Substitutions in a nanobody against a DUF302 domain-containing protein

The target was a DUF302 domain-containing protein from a Bdellovibrionales bacterium.

Target sequence: MKLLLTLLVAGMFNAPTAWSAAGLVSVASQNDVQRTVDLLKQKAKTFGFEVVLVLDNASKTKDKKHGKLLLLDNPKHEWPLLSKSDTIGVDLPLKVLTFADKEGQVWMTYMDPRSIAARHNVSDSDEAEKLADALSSLTLVAATGKRQN

Starting nanobody, numbered sequentially: QVQLVESGGGSVQAGGSLRLSCVASGDISSIRVFGWFRQAPGKEREGVAALARRTGIAYYADSVKGRFTVSLDNAKNTVYLQMNSLKPEDTALYYCAAGSFTPGPSGGYLLIVYWGQGTQVTVSA

In silico complex, binder last:
Amino acid sequence: MKLLLTLLVAGMFNAPTAWSAAGLVSVASQNDVQRTVDLLKQKAKTFGFEVVLVLDNASKTKDKKHGKLLLLDNPKHEWPLLSKSDTIGVDLPLKVLTFADKEGQVWMTYMDPRSIAARHNVSDSDEAEKLADALSSLTLVAATGKRQN
Amino acid sequence: QVQLVESGGGSVQAGGSLRLSCVASGDISSIRVFGWFRQAPGKEREGVAALARRTGIAYYADSVKGRFTVSLDNAKNTVYLQMNSLKPEDTALYYCAAGSFTPGPSGGYLLIVYWGQGTQVTVSA
């Protein structure tokens, strides 16, 4: 039997949490934080996103190199969501947090746009589905993408 | 768990075509996105194409846009990469990948990336 070797990268959160991660999606990266962010920025337009802002030190640890937050704008799919809810703008534009955990594993973490829509009572949104698919595709490509420096 | 098996690689002269196939098995319902990647000798692996499973929307690297087409046959759980107008710089080991939602700690999800073994594409001048 030929068994294709598949690498399963499980997210490792070392502490018991008193908080819910509901709606979060985490993607392991094979690159360091800076390179992961550079790939996200480089590839964003391919998936319909514009990078609005990059916030350094967005994951506050003893090592300030652990986190960067990207704000990603997609007016085509975000404008219809904004028109359907008075409150959804608190969760838009979309954000991807890139950080290194205590073992040195780099992660990209974002709130699933479908969960964002549900939180604001915007049910059955094609726009949220398209945003979710775009983020999954972008983060997949950035996880093992070509280095740029 | 997801298993991916690529096929369809080979040697072709510049200007030729090849179609790569990737058969998915296992927990297929959890797959959200497929990707094709390639790694040329001495280079890092790079993303070539991605396909969102639910919407069918495809994304391409600039270097292959207009020449390559990714598609999915849901009935066969098979992702294709049709490669036309091949160039020597397309020579690489091509990998299929799948991003799968797996329950994570504290009620979140992981997007776990599964990889195939790769299939070689060689384009001669």
């Amino acid at each position: 039997m030929k068994l294709l070797l598949t690498l399963l990268v499980a997210g490792m959160f070392n502490a018991p949490t008193a908080w819910s991660a509901a709606g979060l999606v985490s993607v392991a990266s094979q690159n360091d934080v800076q390179r992961t962010v550079d790939l996200l920025k480089q590839k964003a337009k391919t998936f319909g996103f514009e990078v609005v802002l990059v916030l350094d030190n967005a994951s506050k640890t003893k090592d300030k190199k652990h986190g960067k937050l990207l704000l990603l704008d997609n007016p085509k799919h975000e404008w219809p969501l904004l028109s359907k809810s008075d409150t959804i703008g608190v969760d838009l534009p979309l954000k991807v947090l890139t950080f290194a955990d205590k073992e040195g594993q780099v992660w990209m973490t974002y709130m699933d746009p479908r969960s964002i829509a549900a939180r604001h009572n915007v049910s059955d949104s094609d726009e949220a589905e398209k945003l979710a698919d775009a983020l999954s595709s972008l983060t997949l490509v950035a996880a093992t993408g070509k280095r740029q420096n | 768990q997801v298993q991916l098996v690529e096929s369809g690689g080979g040697s072709v002269q510049a200007g030729g075509s090849l179609r790569l196939s990737c058969v998915a098995s296992g927990d297929i319902s959890s797959i959200r996105v497929f990707g094709w990647f390639r790694q040329a000798p001495g280079k890092e692996r790079e993303g070539v194409a991605a396909l969102a499973r639910r919407t069918g929307i495809a994304y391409y690297a600039d270097s292959v846009k207009g020449r390559f087409t990714v598609s999915l046959d849901n009935a066969k759980n098979t992702v294709y990469l049709q490669m036309n107008s091949l160039k020597p710089e397309d020579t690489a080991l091509y990998y299929c990948a799948a991003g799968s939602f797996t329950p994570g700690p504290s009620g979140g999800y992981l997007l776990i990336v599964y990889w195939g073994q790769g299939t070689q594409v060689t384009v001669s001048a």

All structures and binding outcomes described here were computed rather than measured.

1. The sequence containing Y to K at position 59 and Y to F at position 109 was predicted to bind more loosely and was discarded. In CDR2, Y59 had rested against target T46, F47 and S137, whereas lysine reached only F47, suggesting that a ring covered this patch better. In CDR3, F109 kept the backbone hydrogen bonds to target L24 and S26 and added contact with W19.

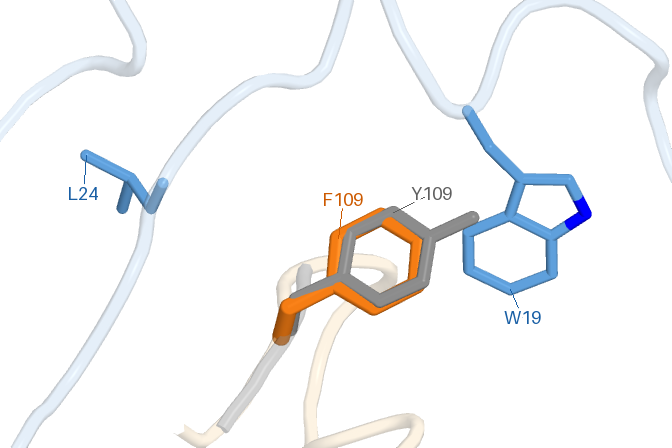
Y to F at position 109 near target W19 and L24, with the old side chain gray, the new orange and target residues blue. Dashes in these pictures mark polar contacts in a single prediction; the discussion ignores those that don't recur across predictions.

2. A change was made in CDR2: A to G at position 52. Predicted binding improved, and this became the parent sequence. Alanine had pressed against target D133, while glycine only grazed D133 and S137, and binder T55 gained contact with target E129. Removing the methyl group may have let the loop settle against this helix.

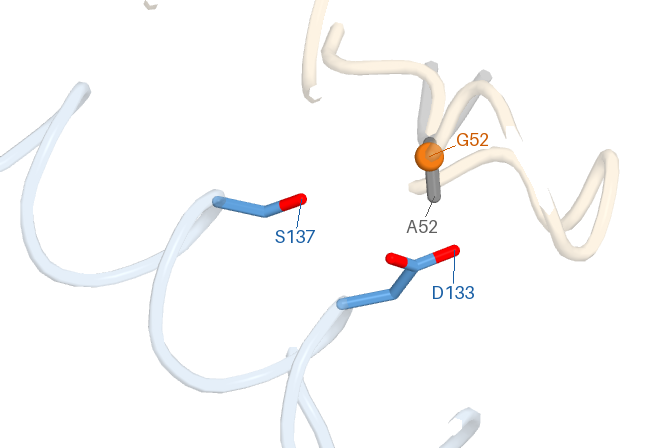
A to G at position 52, with target D133 and S137.

3. Predicted affinity following G to A at position 52, A to T at 58, S to R at 100 and F to L at 101 turned out lower, so the parent sequence stayed. Alanine again met target D133, and binder T55 lost contact with E129 and K130 and its backbone hydrogen bond to D133, consistent with crowding. L101 still touched target V25, while positions 58 and 100 made no lasting contact before or after.

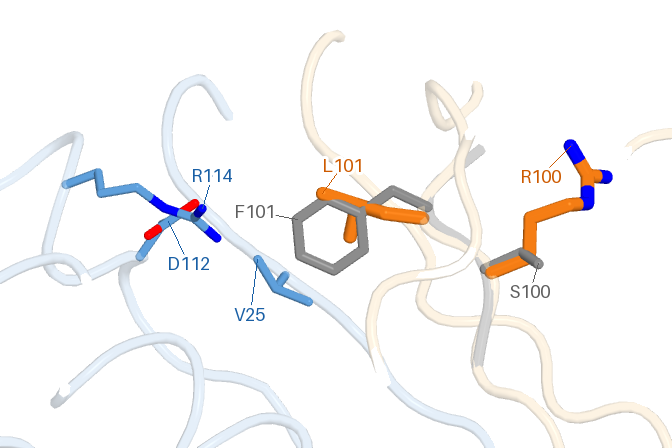
F to L at position 101 and S to R at 100, with target V25, D112 and R114.

4. The variant with V to L at position 33 and G to Y at 52 showed a large predicted affinity loss and was dropped. No reliable binding arrangement emerged. In CDR1, V33 had fitted against target S136, S137 and L140, near G52, so either larger side chain may have obstructed the helix.

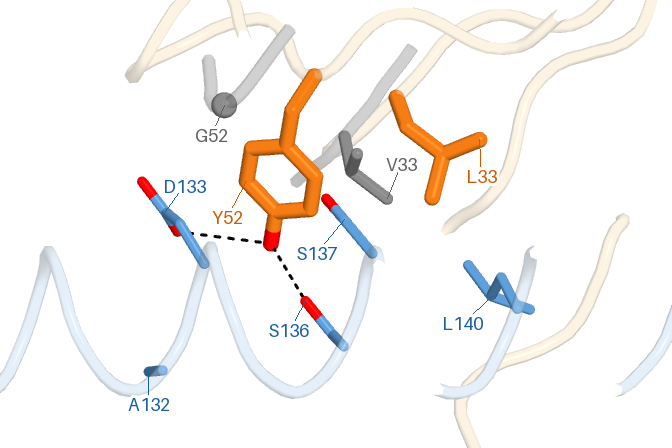
G to Y at position 52 and V to L at 33, with target D133, S136, S137 and L140.

5. The sequence containing Y to Q at position 59, P to Y at 105, S to V at 106 and L to P at 110 was predicted to bind far more loosely and was rejected. Its placement on the target was uncertain. The ring at 59 was gone, and proline may have distorted the CDR3 backbone between residues 109 and 111, which both hydrogen-bonded to the target strand in the parent sequence.

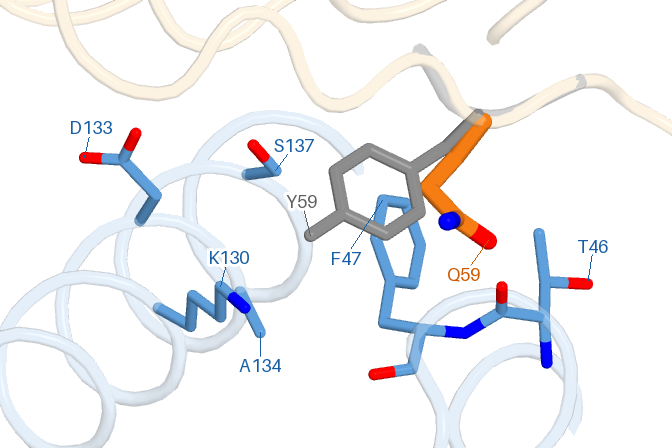
Y to Q at position 59, overlaid on the parent's pose, with target T46, F47, A134 and S137.

6. Four substitutions were made: G to F at position 35, G to Q at 104, G to R at 108 and L to I at 111. Predicted binding declined sharply, leaving the parent sequence in place. F35 met target S137, L140 and V141, and I111 exchanged S136 for V25 and L140, but the binder shifted. R108 touched target L24 instead of hydrogen-bonding to A21, and binder V33, F37 and T55 each lost an interaction. The added bulk may have displaced an already close fit.

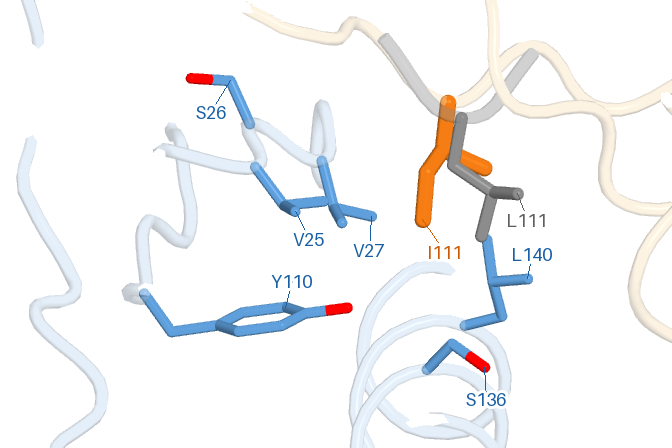
L to I at position 111, with the parent overlaid on the variant's pose and target V25, V27, S136 and L140.

7. Predicted affinity following R to Q at position 32 and S to N at 106 turned out higher, and both entered the parent sequence. In CDR1, R32 had placed a positive charge near target R114, whereas neutral glutamine hydrogen-bonded to it. N106 lacked serine's backbone hydrogen bond to target A22 in this model. Relief of repulsion was therefore the likelier explanation, although the substitutions were not separated.

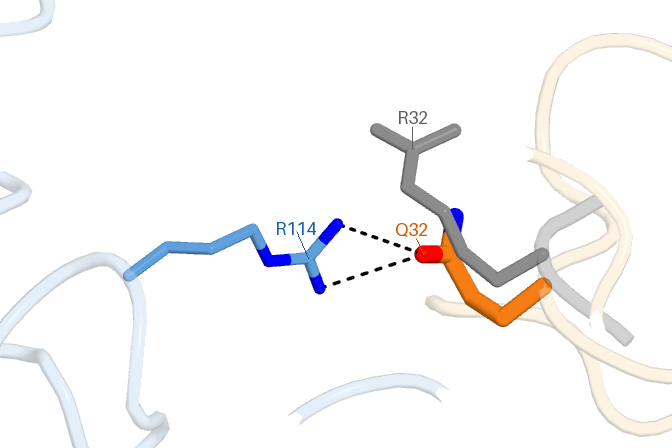
R to Q at position 32, with target R114.

8. The variant with F to L at position 101 and G to P at 108 showed a predicted affinity loss and was set aside. Leucine preserved contact with target V25, and proline lay against L24, which glycine had only brushed. These contacts did not explain the loss, though a smaller side chain at 101 or a stiffer CDR3 could have contributed.

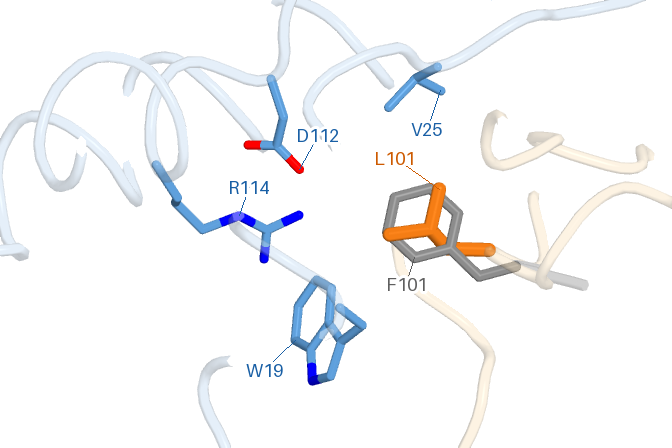
F to L at position 101, with target V25 and nearby W19, D112 and R114.

9. The sequence containing I to S at position 57, G to L at 104, L to N at 110 and V to I at 113 was predicted to bind more tightly and became the parent sequence. L104 reached target S20, where glycine had made no lasting contact, and I113 remained against L140 with a larger hydrophobic side chain. S57 and N110 largely withdrew from target K130 and W107, respectively. No single substitution could be credited.

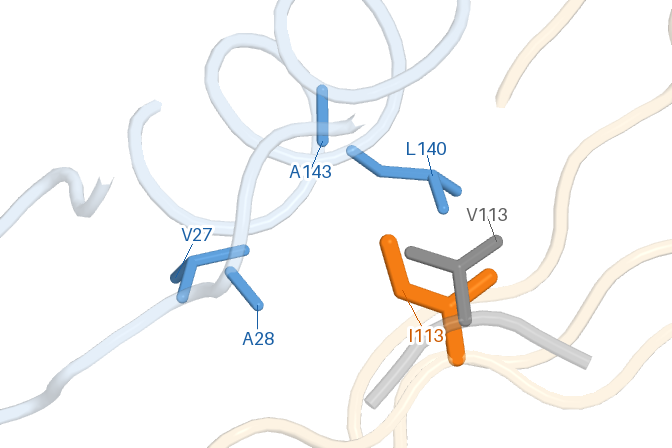
V to I at position 113, with target V27, A28, L140 and A143.

10. The binder received R to W at position 53, G to V at 108, I to V at 112 and I to T at 113. Predicted binding declined, and none was kept. V108 traded glycine's backbone hydrogen bond to target A21 for contact with L24, while T113 put a polar group beside hydrophobic L140. Either could have been costly. Positions 53 and 112 had little or no contact in both sequences.

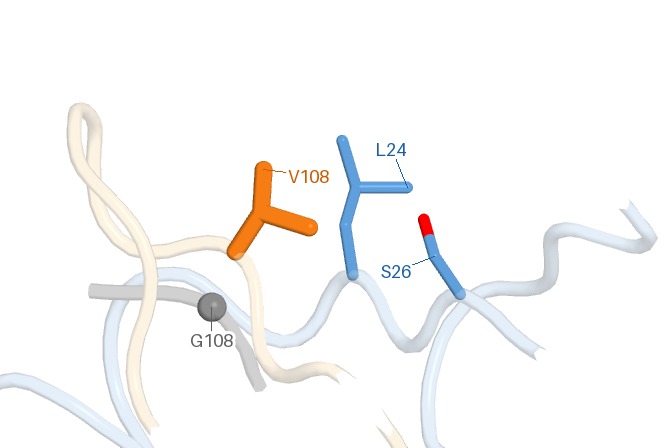
G to V at position 108, with the parent overlaid on the variant's pose and target L24 and S26.

11. Predicted affinity following R to Y at position 53 was about unchanged, and the parent sequence was retained. Both side chains only grazed target D133, suggesting that this CDR2 position contributed little through its charge.

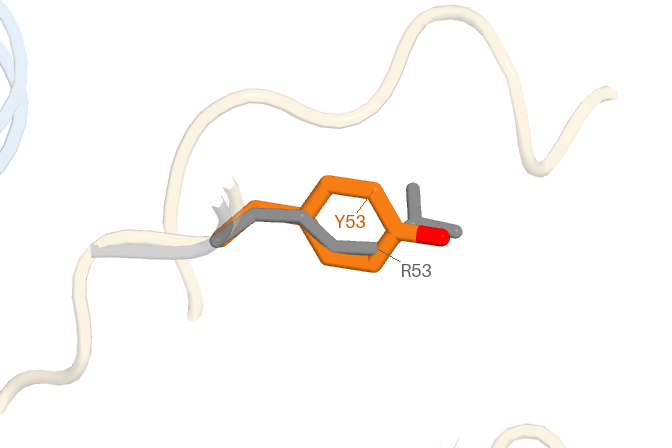
R to Y at position 53, with no target residue close enough to be drawn.

12. The variant with L to I at position 104 and I to L at 113 showed a predicted affinity loss and was not kept. I104 lost the contact with target S20, while L113 still met L140. Because the substitutions only moved side-chain branches, shape apparently mattered at one or both sites.

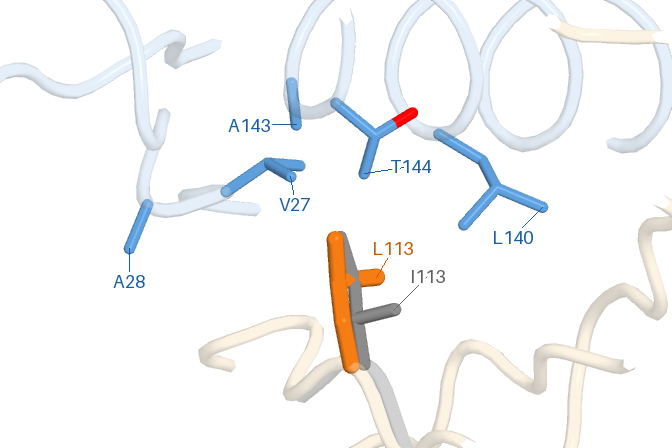
I to L at position 113, with target V27, L140, A143 and T144.

13. The sequence containing R to K at position 53 and N to D at 106 was predicted to bind about as tightly, so the parent sequence stood. K53 remained peripheral. In this parent's model, N106 lay against target S20 and A21 and hydrogen-bonded to the backbone of S20 and A22. Aspartate only skimmed W19 and A22, suggesting that those interactions were dispensable.

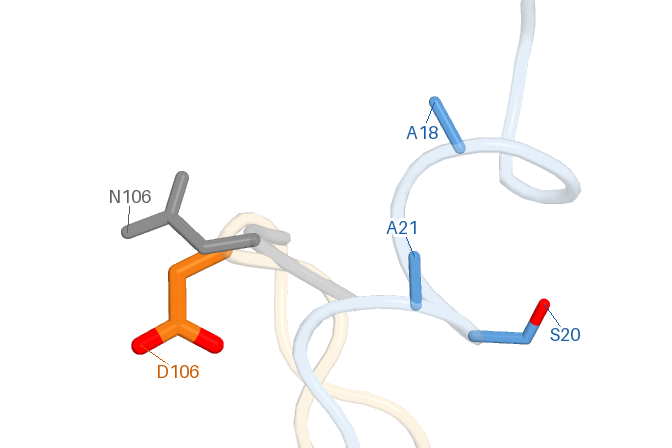
N to D at position 106, with target A18, S20 and A21.

14. One substitution was made: Y to F at position 59. Predicted binding was essentially unchanged, and tyrosine was retained. Both rings covered target T46, F47, A134 and S137, so the hydroxyl appeared unnecessary.

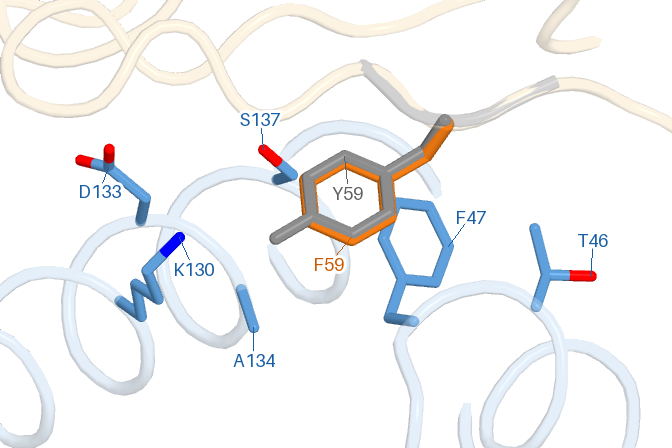
Y to F at position 59, with target T46, F47, A134 and S137.

15. Predicted affinity following N to G at position 106 turned out about the same, and asparagine stayed. Glycine kept the backbone hydrogen bond to target A22, and binder P105 formed one to S20, possibly offsetting the lost side-chain contacts.

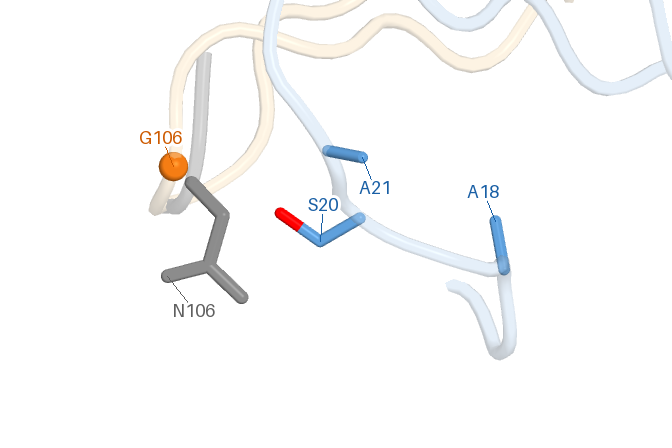
N to G at position 106, with target A18, S20 and A21.

The best design came from trial 9 and was predicted to bind far better than the start, with a confidently modelled interface. It carried Q32, G52, S57, L104, N106, N110 and I113.

Final sequence: QVQLVESGGGSVQAGGSLRLSCVASGDISSIQVFGWFRQAPGKEREGVAALGRRTGSAYYADSVKGRFTVSLDNAKNTVYLQMNSLKPEDTALYYCAAGSFTPLPNGGYNLIIYWGQGTQVTVSA

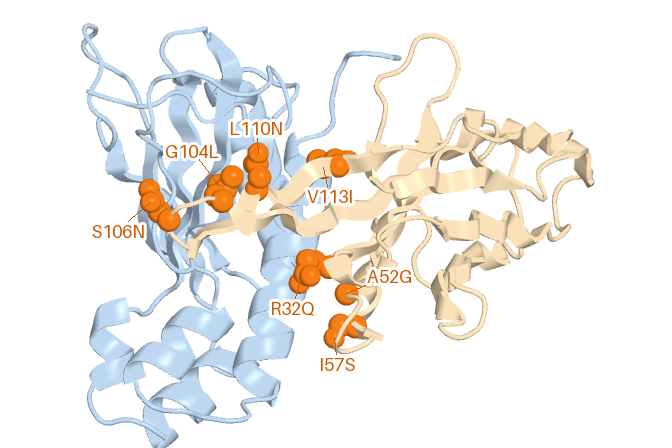
The final complex, with the target pale blue, the binder pale orange and side chains differing from the start as orange spheres.

The predictions favored a binder that engaged both a strand and a helix of this target. CDR3 residues 106–109 and 111 made backbone hydrogen bonds along target A21–S26, with binder F101, L104 and L111 against target V25, S20 and V27. Hydrophobic binder residues V33, F37, I113 and W115 covered target S136–T144, centred on L140, while binder R54 formed a salt bridge with target E129 and T55 hydrogen-bonded to D133.

The favored binder side chains were glycine at 52, an aromatic ring at 59, a neutral hydrogen-bonding group at 32, and leucine at 104 paired with isoleucine at 113. Positions 53 and 106 tolerated several residues. The predictions argued against even alanine at 52 and, on evidence from combined substitutions only, against positive charge near target R114, added bulk at binder 33 or 35, leucine at 101, proline at 110 and replacement of G108.